Designing a minibinder against a bacterial acyl-CoA thioester hydrolase

A phenylalanine near the end of an exposed beta strand is the landmark of this site on a bacterial acyl-CoA thioester hydrolase. The strand offers backbone hydrogen bonds along its edge, and a neighboring helix presents both nonpolar and charged side chains.

Target sequence: MAFKLFSYPLVIKETYLDTFGHVNNAAYLTILEEARWDLITQNGYGLTKIQETGLGPTILEIKLSFLKELCLREKAVIETQMISYEKKIGKLSQKIVRGSDICCVAELVIGLFNMHERKLVMPTPEWLYAVGIAFSQ

Starting binder, 79 residues: NIMATRNRSYNGYSIRMDIRLRRREDGDEEIDEYVFTIPDTGLEIVVKLPLPAPVSFGMTEADAFDMARTLIDQLDRLQ

Predicted starting complex, target first:
């Protein structure tokens, strides 16, 4: 089982700032979410696929660590990579990196959710591919 | 370790925030971690926000609740 690393470039914009000119703490959740949506969408598991199957992403746990401040107009990259996927439960890492600085680390527990039955399900091959998991070869 | 608990409602969701404290070398206490628990239809979503020293971000309880509300809004968009 191999886990692909995905990169999402980002420039810190005015819309992310609080009234003090710092990145709003909640904006980190928005930015990280954008990176995850970009990841699965580019791999064929965007909104259309979710609607067709009724199977979409869900989050069970987030641990979010703020290490260094991000400032207006800084260029950063969100690095996203699955750590593991065992039965119904995937573990995913996201980092916001500015040059050599790791500014933010997110550790997520995720799964594939049947939106009609409102239950976690076993990952489909399409979902595993979407999150960057390759089997053999 | 000293913990405090706060409870809020937002858009029909319950939010429980546990606040964990740590002792500084000068004997004063500071916030070590915020932990949010959000029940959702048989599931429980947990958000952990550790604040390692030195804490440069100055996150308040209000900031932490704003993060919880943002996550709830993200969940609602898939409904």
């Amino acid at each position: 089982m191999a886990f692909k690393l995905f990169s999402y470039p980002l420039v810190i914009k005015e819309t992310y700032l609080d009234t003090f000119g710092h990145v709003n703490n909640a904006a980190y959740l928005t930015i990280l979410e954008e990176a995850r949506w970009d990841l699965i969408t580019q791999n064929g598991y965007g909104l259309t696929k979710i609607q067709e199957t009724g199977l979409g992403p869900t989050i069970l746990e987030i641990k979010l660590s703020f290490l260094k401040e991000l400032c207006l107009r800084e260029k950063a990259v969100i690095e996203t990579q699955m750590i593991s996927y065992e039965k119904k439960i995937g573990k995913l890492s996201q980092k916001i990196v500015r040059g050599s600085d790791i500014c933010c680390v997110a550790e997520l527990v995720i799964g594939l959710f049947n939106m009609h039955e409102r239950k976690l399900v076993m990952p489909t091959p399409e979902w595993l591919y979407a999150v960057g998991i390759a089997f053999s070869q | 370790n000293i913990m405090a608990t706060r409870n809020r409602s937002y858009n029909g969701y319950s939010i429980r925030m546990d606040i964990r404290l740590r002792r500084r070398e000068d004997g004063d206490e500071e916030i070590d971690e915020y932990v949010f628990t959000i029940p959702d239809t048989g599931l429980e979503i947990v958000v952990k926000l550790p604040l390692p020293a030195p804490v440069s971000f100055g996150m308040t309880e209000a900031d932490a609740f704003d993060m919880a509300r943002t996550l709830i809004d993200q969940l609602d968009r898939l409904q």

That phenylalanine is the target's Phe66, and at the outset the binder's Phe57, Met59 and Met67 gather around it. The binder's fourth strand runs beside the target strand from Leu60 to Leu64, while its helix lies across target Ala26, Leu29, Glu33 and Trp37. All structures and outcomes described here are computed, and none comes from an experiment. Each step makes one or more swaps in the current lead, the best design so far, beginning with the starting binder.

1. What happens when Pro52 changes to Val? This proline, in the binder's fourth strand, only grazes target Phe66. Predicted binding is essentially unchanged, and the swap is not kept. Valine makes the same faint contact. Binder Val55 now meets Phe66, while binder Phe57 lets go of target Phe66, Leu67 and Lys68, so gains and losses may cancel.

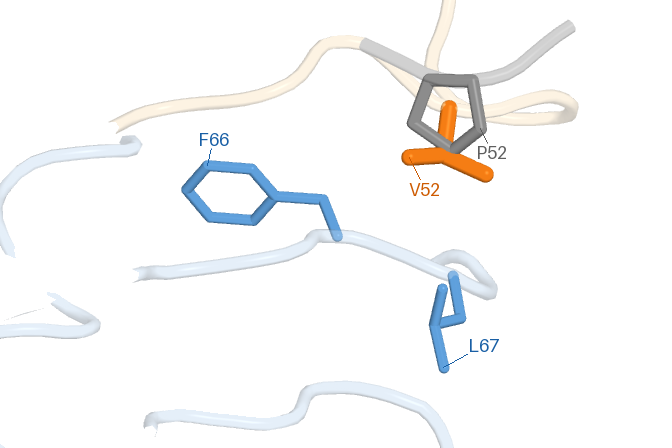
Pro52 to Val near target Phe66 and Leu67, with the old side chain gray, the new one orange and target residues blue. These views use one predicted model apiece and draw its polar contacts as dashes; only those that persist from model to model count as bonds in the text.

2. How does the binder respond to swapping Met67 to Ala? From the binder's helix, the methionine reaches target Asn25, Ala26, Leu29 and Phe66. The swap is predicted to destabilize the complex severely and is dropped. No reliable bound arrangement emerges, which suggests that this design depends on the long side chain to bridge the target's helix and strand.

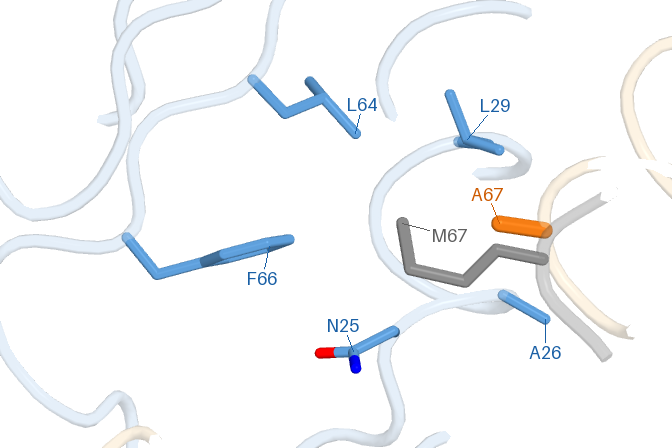
Met67 to Ala, with target Asn25, Ala26, Leu29 and Phe66.

3. What comes of changing Leu49 to Tyr? The leucine sits in the fourth strand, against target Leu64. Predicted binding is reduced, so leucine stays. Tyrosine still touches Leu64, but binder Asp40 loses its salt bridge to target Arg118, and contacts with target Ser65 and Ala26 lapse at binder Pro50 and Thr70. The bulkier ring may nudge the partners out of alignment.

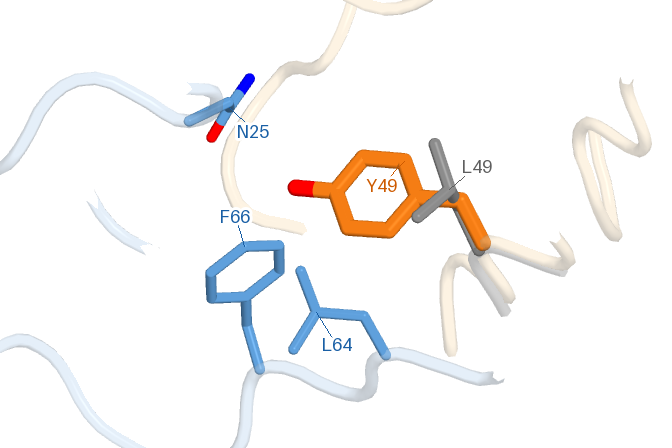
Leu49 to Tyr, with target Asn25, Leu64 and Phe66.

4. What if Asp40 to Gln, Leu43 to Met, Val46 to Ser and Leu71 to His come together? Asp40 pairs with target Arg118, Leu43 rests on target Leu60 and Phe113, Val46 bonds through its backbone to target Leu60 and Ile62, and Leu71 touches that same Ile62. Predicted binding is sharply reduced, and the current lead stands. The variant cannot be placed on the target with confidence. Losing a charge while making nonpolar positions polar is a plausible cause, though no single swap can be blamed.

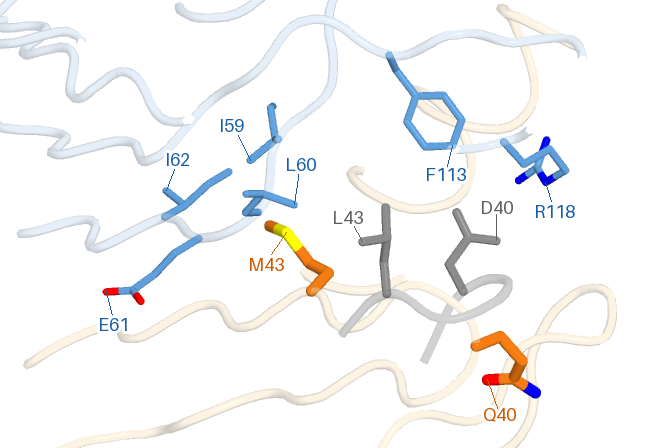
Leu43 to Met and Asp40 to Gln, overlaid on the earlier pose, with target Leu60, Ile62, Phe113 and Arg118.

5. Does shortening Gln74 to Asn matter? This helix residue hydrogen-bonds to target Glu33 and to the backbone of target Leu29. The predicted complex is about as stable as before, and glutamine is retained. Asparagine holds Glu33 but misses Leu29, and binder Pro50 and Leu71 part from target Ser65 and Ile62, respectively. The bond to Leu29 appears dispensable.

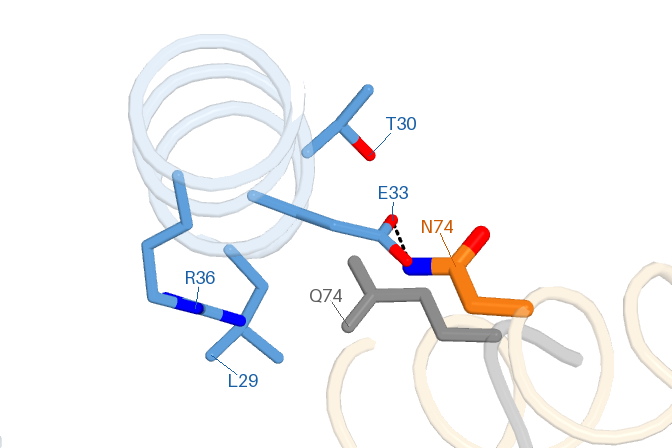
Gln74 to Asn, with target Leu29, Thr30, Glu33 and Arg36.

6. What does Ile45 to Asn do? The isoleucine lies in a binder loop and brushes target Ile59 and Leu60. This swap is predicted to destabilize the complex and is set aside. Asparagine gains a hydrogen bond to the Ile59 backbone, but binder Asp40, Thr70 and Leu71 lose their respective contacts with target Arg118, Ala26 and Ile62. The new bond apparently does not repay those losses.

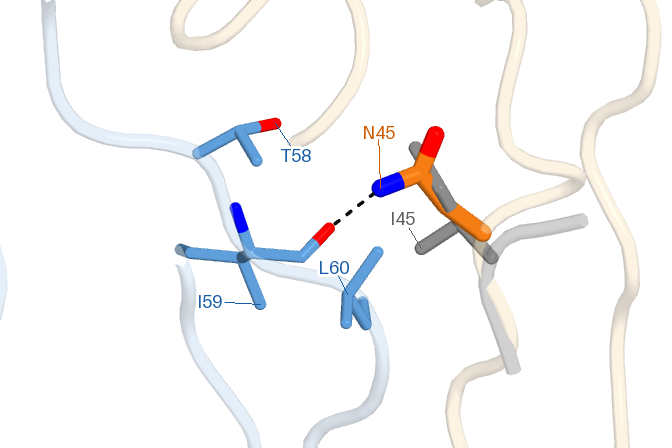
Ile45 to Asn, with target Thr58, Ile59 and Leu60.

7. How does Met67 to Phe fare? The flexible methionine fits among target Asn25, Ala26, Leu29 and Phe66. With the ring, predicted binding is reduced, and the current lead keeps methionine. Phenylalanine reaches the same residues plus target Leu64, yet binder Phe57 leaves target Leu67 and binder Thr70 leaves Ala26. A rigid ring probably fills this space at its neighbors' expense.

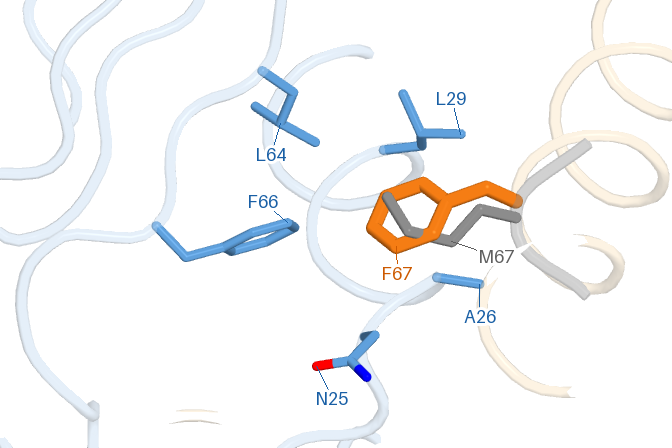
Met67 to Phe, with target Asn25, Ala26, Leu29, Leu64 and Phe66.

8. What follows from swapping Val47 to Lys? This fourth-strand valine has only a glancing contact with target Ile62. A large destabilization is predicted, and the swap is discarded. The binder shifts, with lysine hydrogen-bonding to target Asn25 and leaning on target Phe66. Binder Glu44 now pairs with the Ile62 backbone, close to the like charge of target Glu61, and the salt bridges to target Glu61 and Arg118 break. The move may spare lysine from burying its charge in nonpolar surroundings.

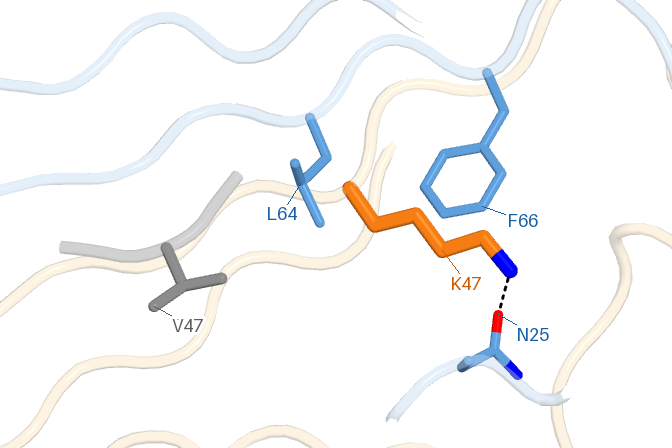
Val47 to Lys, with the binders superimposed beside target Asn25, Leu64 and Phe66.

9. What is the joint effect of Ile15 to Leu, Pro39 to Arg, Pro50 to Ile and Met67 to Ala? Ile15 and Pro39, in the second and third strands, have no lasting target contact. Pro50 lies against target Lys63 and Ser65, and Met67 against target Asn25, Ala26, Leu29 and Phe66. Predicted binding is improved, and this variant becomes the current lead. Ile50 touches target Glu61 and Lys63 and forms backbone hydrogen bonds with target Ile62 and Leu64. The strand pairing slides by two residues, so binder Lys48 replaces Val46 opposite target Leu60. Leu15 and Arg39 stay clear of the target, and Ala67 merely skims Ala26 and Leu29. Proline lacks a backbone NH, so replacing Pro50 may permit a pairing that relies less on Met67, but this step isolates none of the swaps.

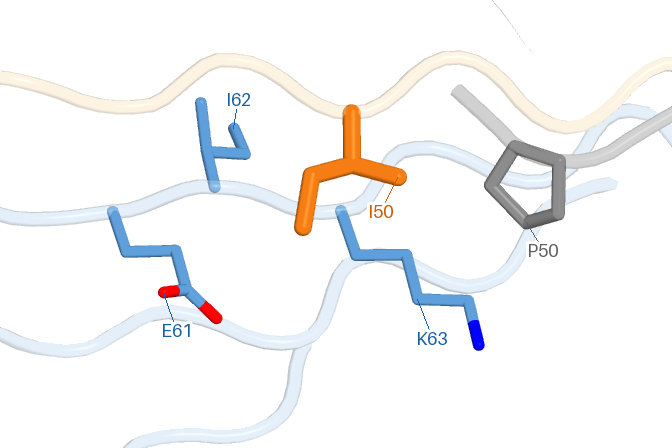
Pro50 to Ile, with the binders superimposed beside target Glu61, Ile62 and Lys63.

10. What does reversing a charge, Arg77 to Glu, bring? The arginine, late in the binder's helix, forms a salt bridge with target Glu33. Predicted binding holds roughly steady, and arginine remains. Glutamate sits near the like charge of Glu33 but hydrogen-bonds to target Trp37. Either the salt bridge contributes little or the new bond makes up for it.

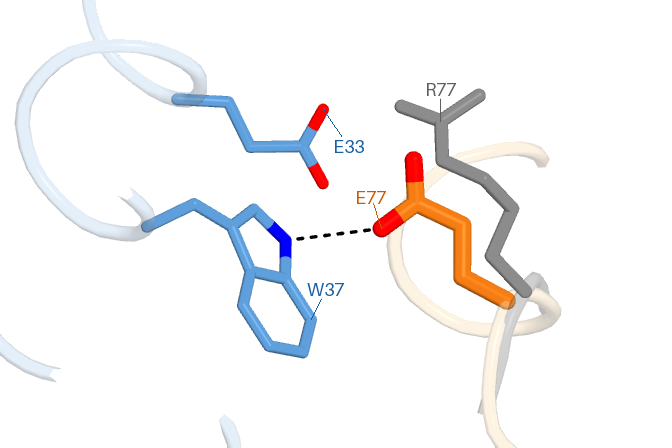
Arg77 to Glu, with target Glu33 and Trp37.

11. How do Ile45 to Val, Val47 to Leu, Arg77 to Lys and Leu78 to Arg act together? In the current lead, Ile45 touches target Phe113, Val47 grazes target Ile59 and Leu60, Arg77 pairs with target Glu33, and Leu78 rests on target Trp37 and Pro57. The set leaves predicted binding about the same and is not adopted. Val45 and Lys77 have no stable target partner, whereas Leu47 settles onto Ile59 and Leu60 and Arg78 hydrogen-bonds to target Thr58. Opposing effects could be hiding one another.

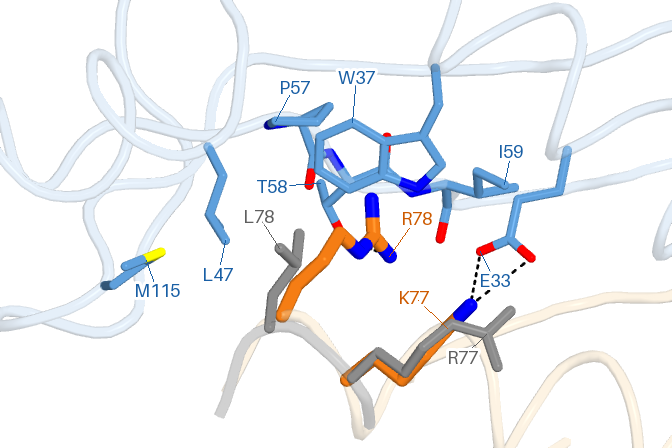
Leu78 to Arg and Arg77 to Lys, with target Glu33, Trp37, Pro57 and Thr58.

12. What does Pro52 to Val do in the present background? The proline now lies against target Lys63. The swap is predicted to stabilize the complex and is carried forward. Valine contacts target Lys63 and Ser65 and bonds backbone to backbone with target Leu64, while binder Leu51 reaches target Phe66. The same swap was neutral in step 1. The shifted pairing has probably brought position 52 to where a backbone NH can extend the sheet.

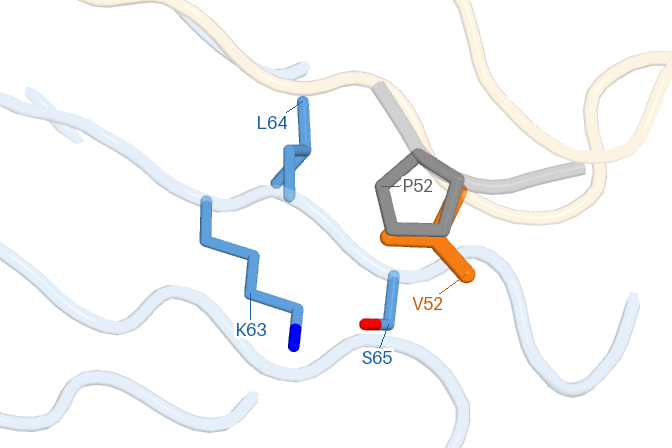
Pro52 to Val, with target Lys63, Leu64 and Ser65.

13. Does Val46 to Thr make a difference? This loop valine now has just a light contact with target Leu60. No real change in binding is predicted, and valine stays. Threonine touches Leu60 just as lightly, and its similar shape likely makes the added hydroxyl easy to accommodate at the fringe of the interface.

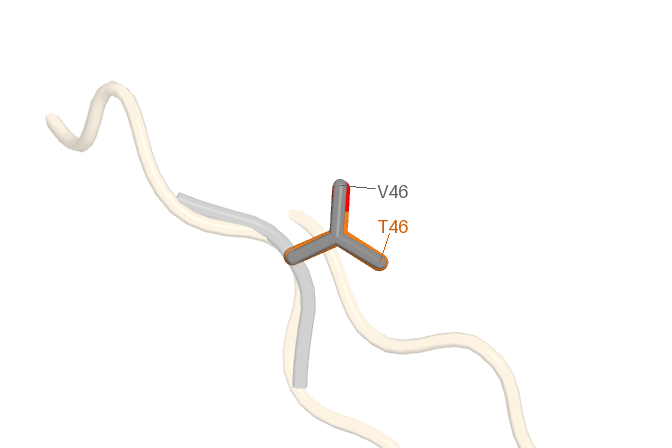
Val46 to Thr, with no target residue near enough to be drawn.

14. What results from changing Asp40 to Leu? The third-strand aspartate, once in a salt bridge with target Arg118, by now hardly reaches it. Predicted binding is improved, and Leu40 joins the current lead. Leucine makes no persistent target contact, and binder Leu43 loses touch with Arg118, so the contacts do not explain the gain. One possibility is that leucine suits the binder's own strand better than aspartate does.

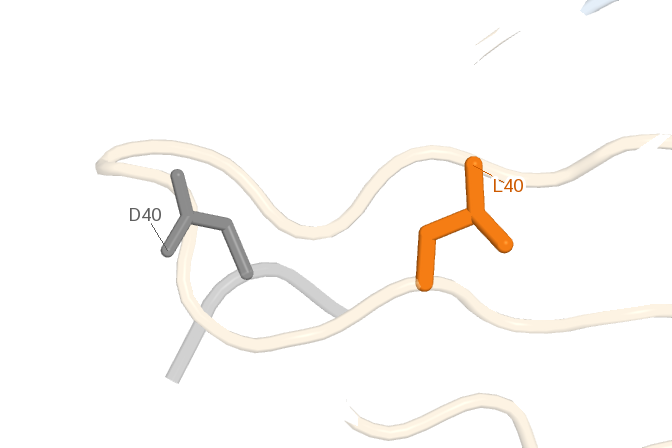
Asp40 to Leu, with the binders superimposed and no target residue near enough to be drawn.

15. What if Arg24 is trimmed to Ala? From the second strand, the arginine just brushes target Leu67. Predicted binding is practically unchanged, so the swap is left behind. Alanine does not reach the target, and binder Val52 slips off target Ser65. Neither contact seems to carry much weight.

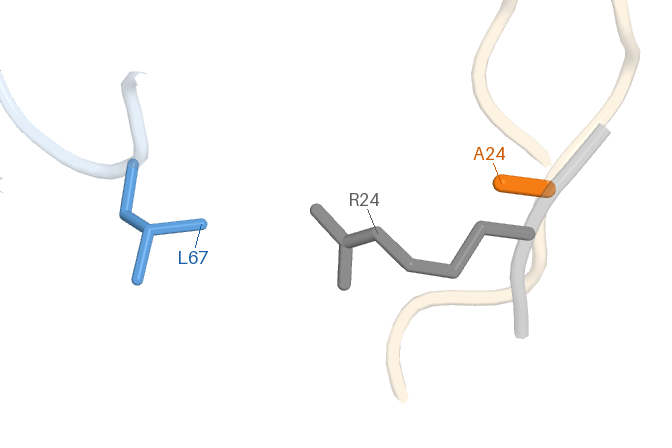
Arg24 to Ala, with target Leu67.

16. How does the complex take Ile50 to Asn? The isoleucine shares backbone bonds with target Ile62 and Leu64 and lies alongside target Lys63. The swap is predicted to destabilize the complex, and isoleucine is kept. Asparagine preserves all of these contacts, so they do not account for the loss. Its weaker preference for strands and smaller nonpolar surface may be responsible.

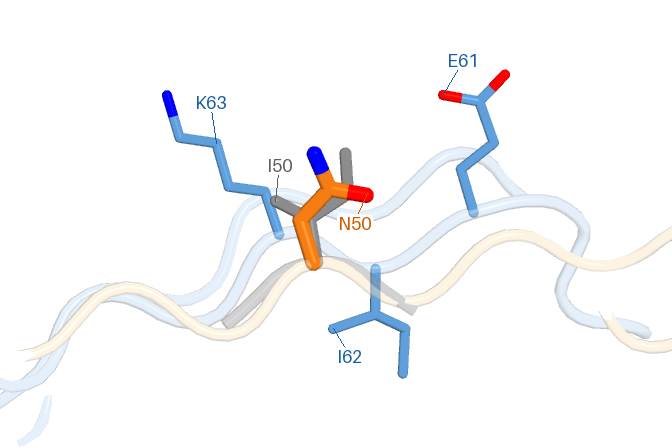
Ile50 to Asn, with target Glu61, Ile62 and Lys63.

17. What does enlarging Leu51 to Phe change? This fourth-strand leucine nestles against target Leu64 and Phe66. Predicted binding stays about level, and leucine remains. The ring keeps both partners, while binder Asp63 meets target Asn25 and binder Ala67 meets target Ala26. There seems to be room for a larger nonpolar group but little reward for it.

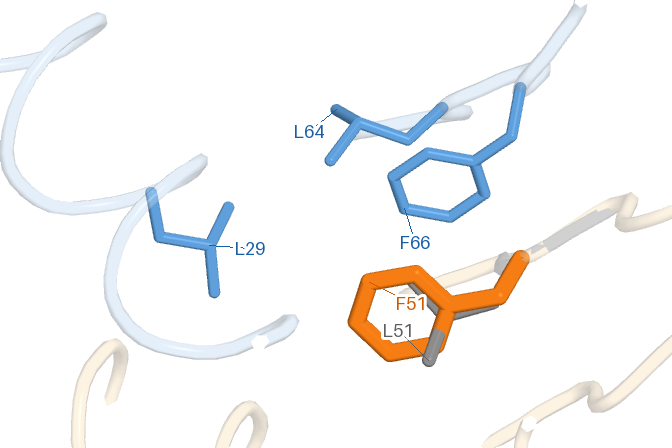
Leu51 to Phe, with target Leu29, Leu64 and Phe66.

18. What happens on returning Ala67 to Met? The alanine makes only slight contact with target Ala26 and Leu29. Predicted binding is much the same, so the current lead keeps alanine. Methionine again reaches target Asn25, Ala26, Leu29 and Phe66, but binder Leu51 gives up Phe66. The two side chains may do overlapping jobs, which, along with the extended strand pairing, could explain why the methionine that mattered in step 2 is now optional.

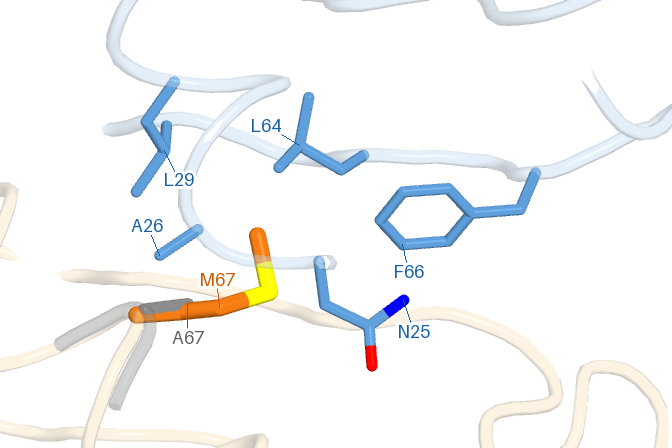
Ala67 to Met, with target Asn25, Ala26, Leu29, Leu64 and Phe66.

The best design overall is the one from step 14, with predicted binding greatly improved over the start and a confidently modelled interface. It carries Ile15 to Leu, Pro39 to Arg, Asp40 to Leu, Pro50 to Ile, Pro52 to Val and Met67 to Ala.

Final binder: NIMATRNRSYNGYSLRMDIRLRRREDGDEEIDEYVFTIRLTGLEIVVKLILVAPVSFGMTEADAFDAARTLIDQLDRLQ

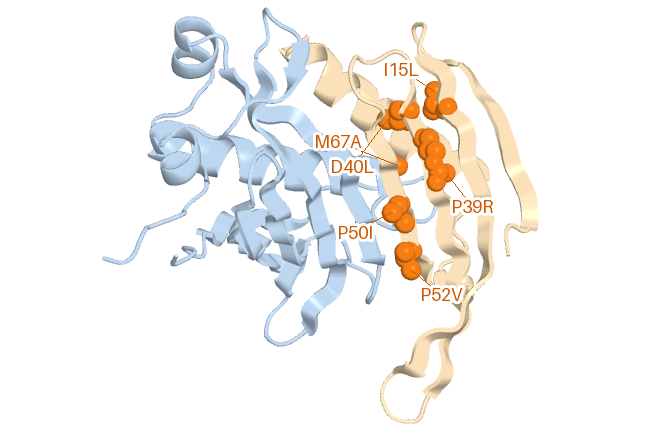
The whole final complex, with the target pale blue, the binder pale orange and side chains that differ from the start as orange spheres.

Above all, the predictions favor a binder that continues the target's sheet. Binder Lys48, Ile50 and Val52 make backbone hydrogen bonds along target Leu60, Ile62, Leu64 and Phe66, and Lys48 adds a salt bridge to target Glu61. Branched, nonpolar strand formers suit positions 50 and 52. With this pairing, proline is best avoided at both, as is asparagine at 50.

The predictions also favor nonpolar cover beside that strand. Binder Leu49 and Leu71 meet target Ile62, while binder Leu51, Ala53, Pro54, Phe57 and Met59 surround target Phe66. Position 67 prefers methionine to alanine or phenylalanine in the original pairing, but alanine serves equally well in the final one. Lysine at 47, asparagine at 45 and tyrosine at 49 are all disfavored, although they were tried only in the starting design.

Along the binder's helix, Thr70 meets target Leu29, Gln74 and Arg77 engage target Glu33, and Leu78 covers target Trp37 and Pro57. The polar positions 74 and 77 tolerate change, so the predictions favor attending to strand pairing and a close nonpolar fit before charge pairs at the rim.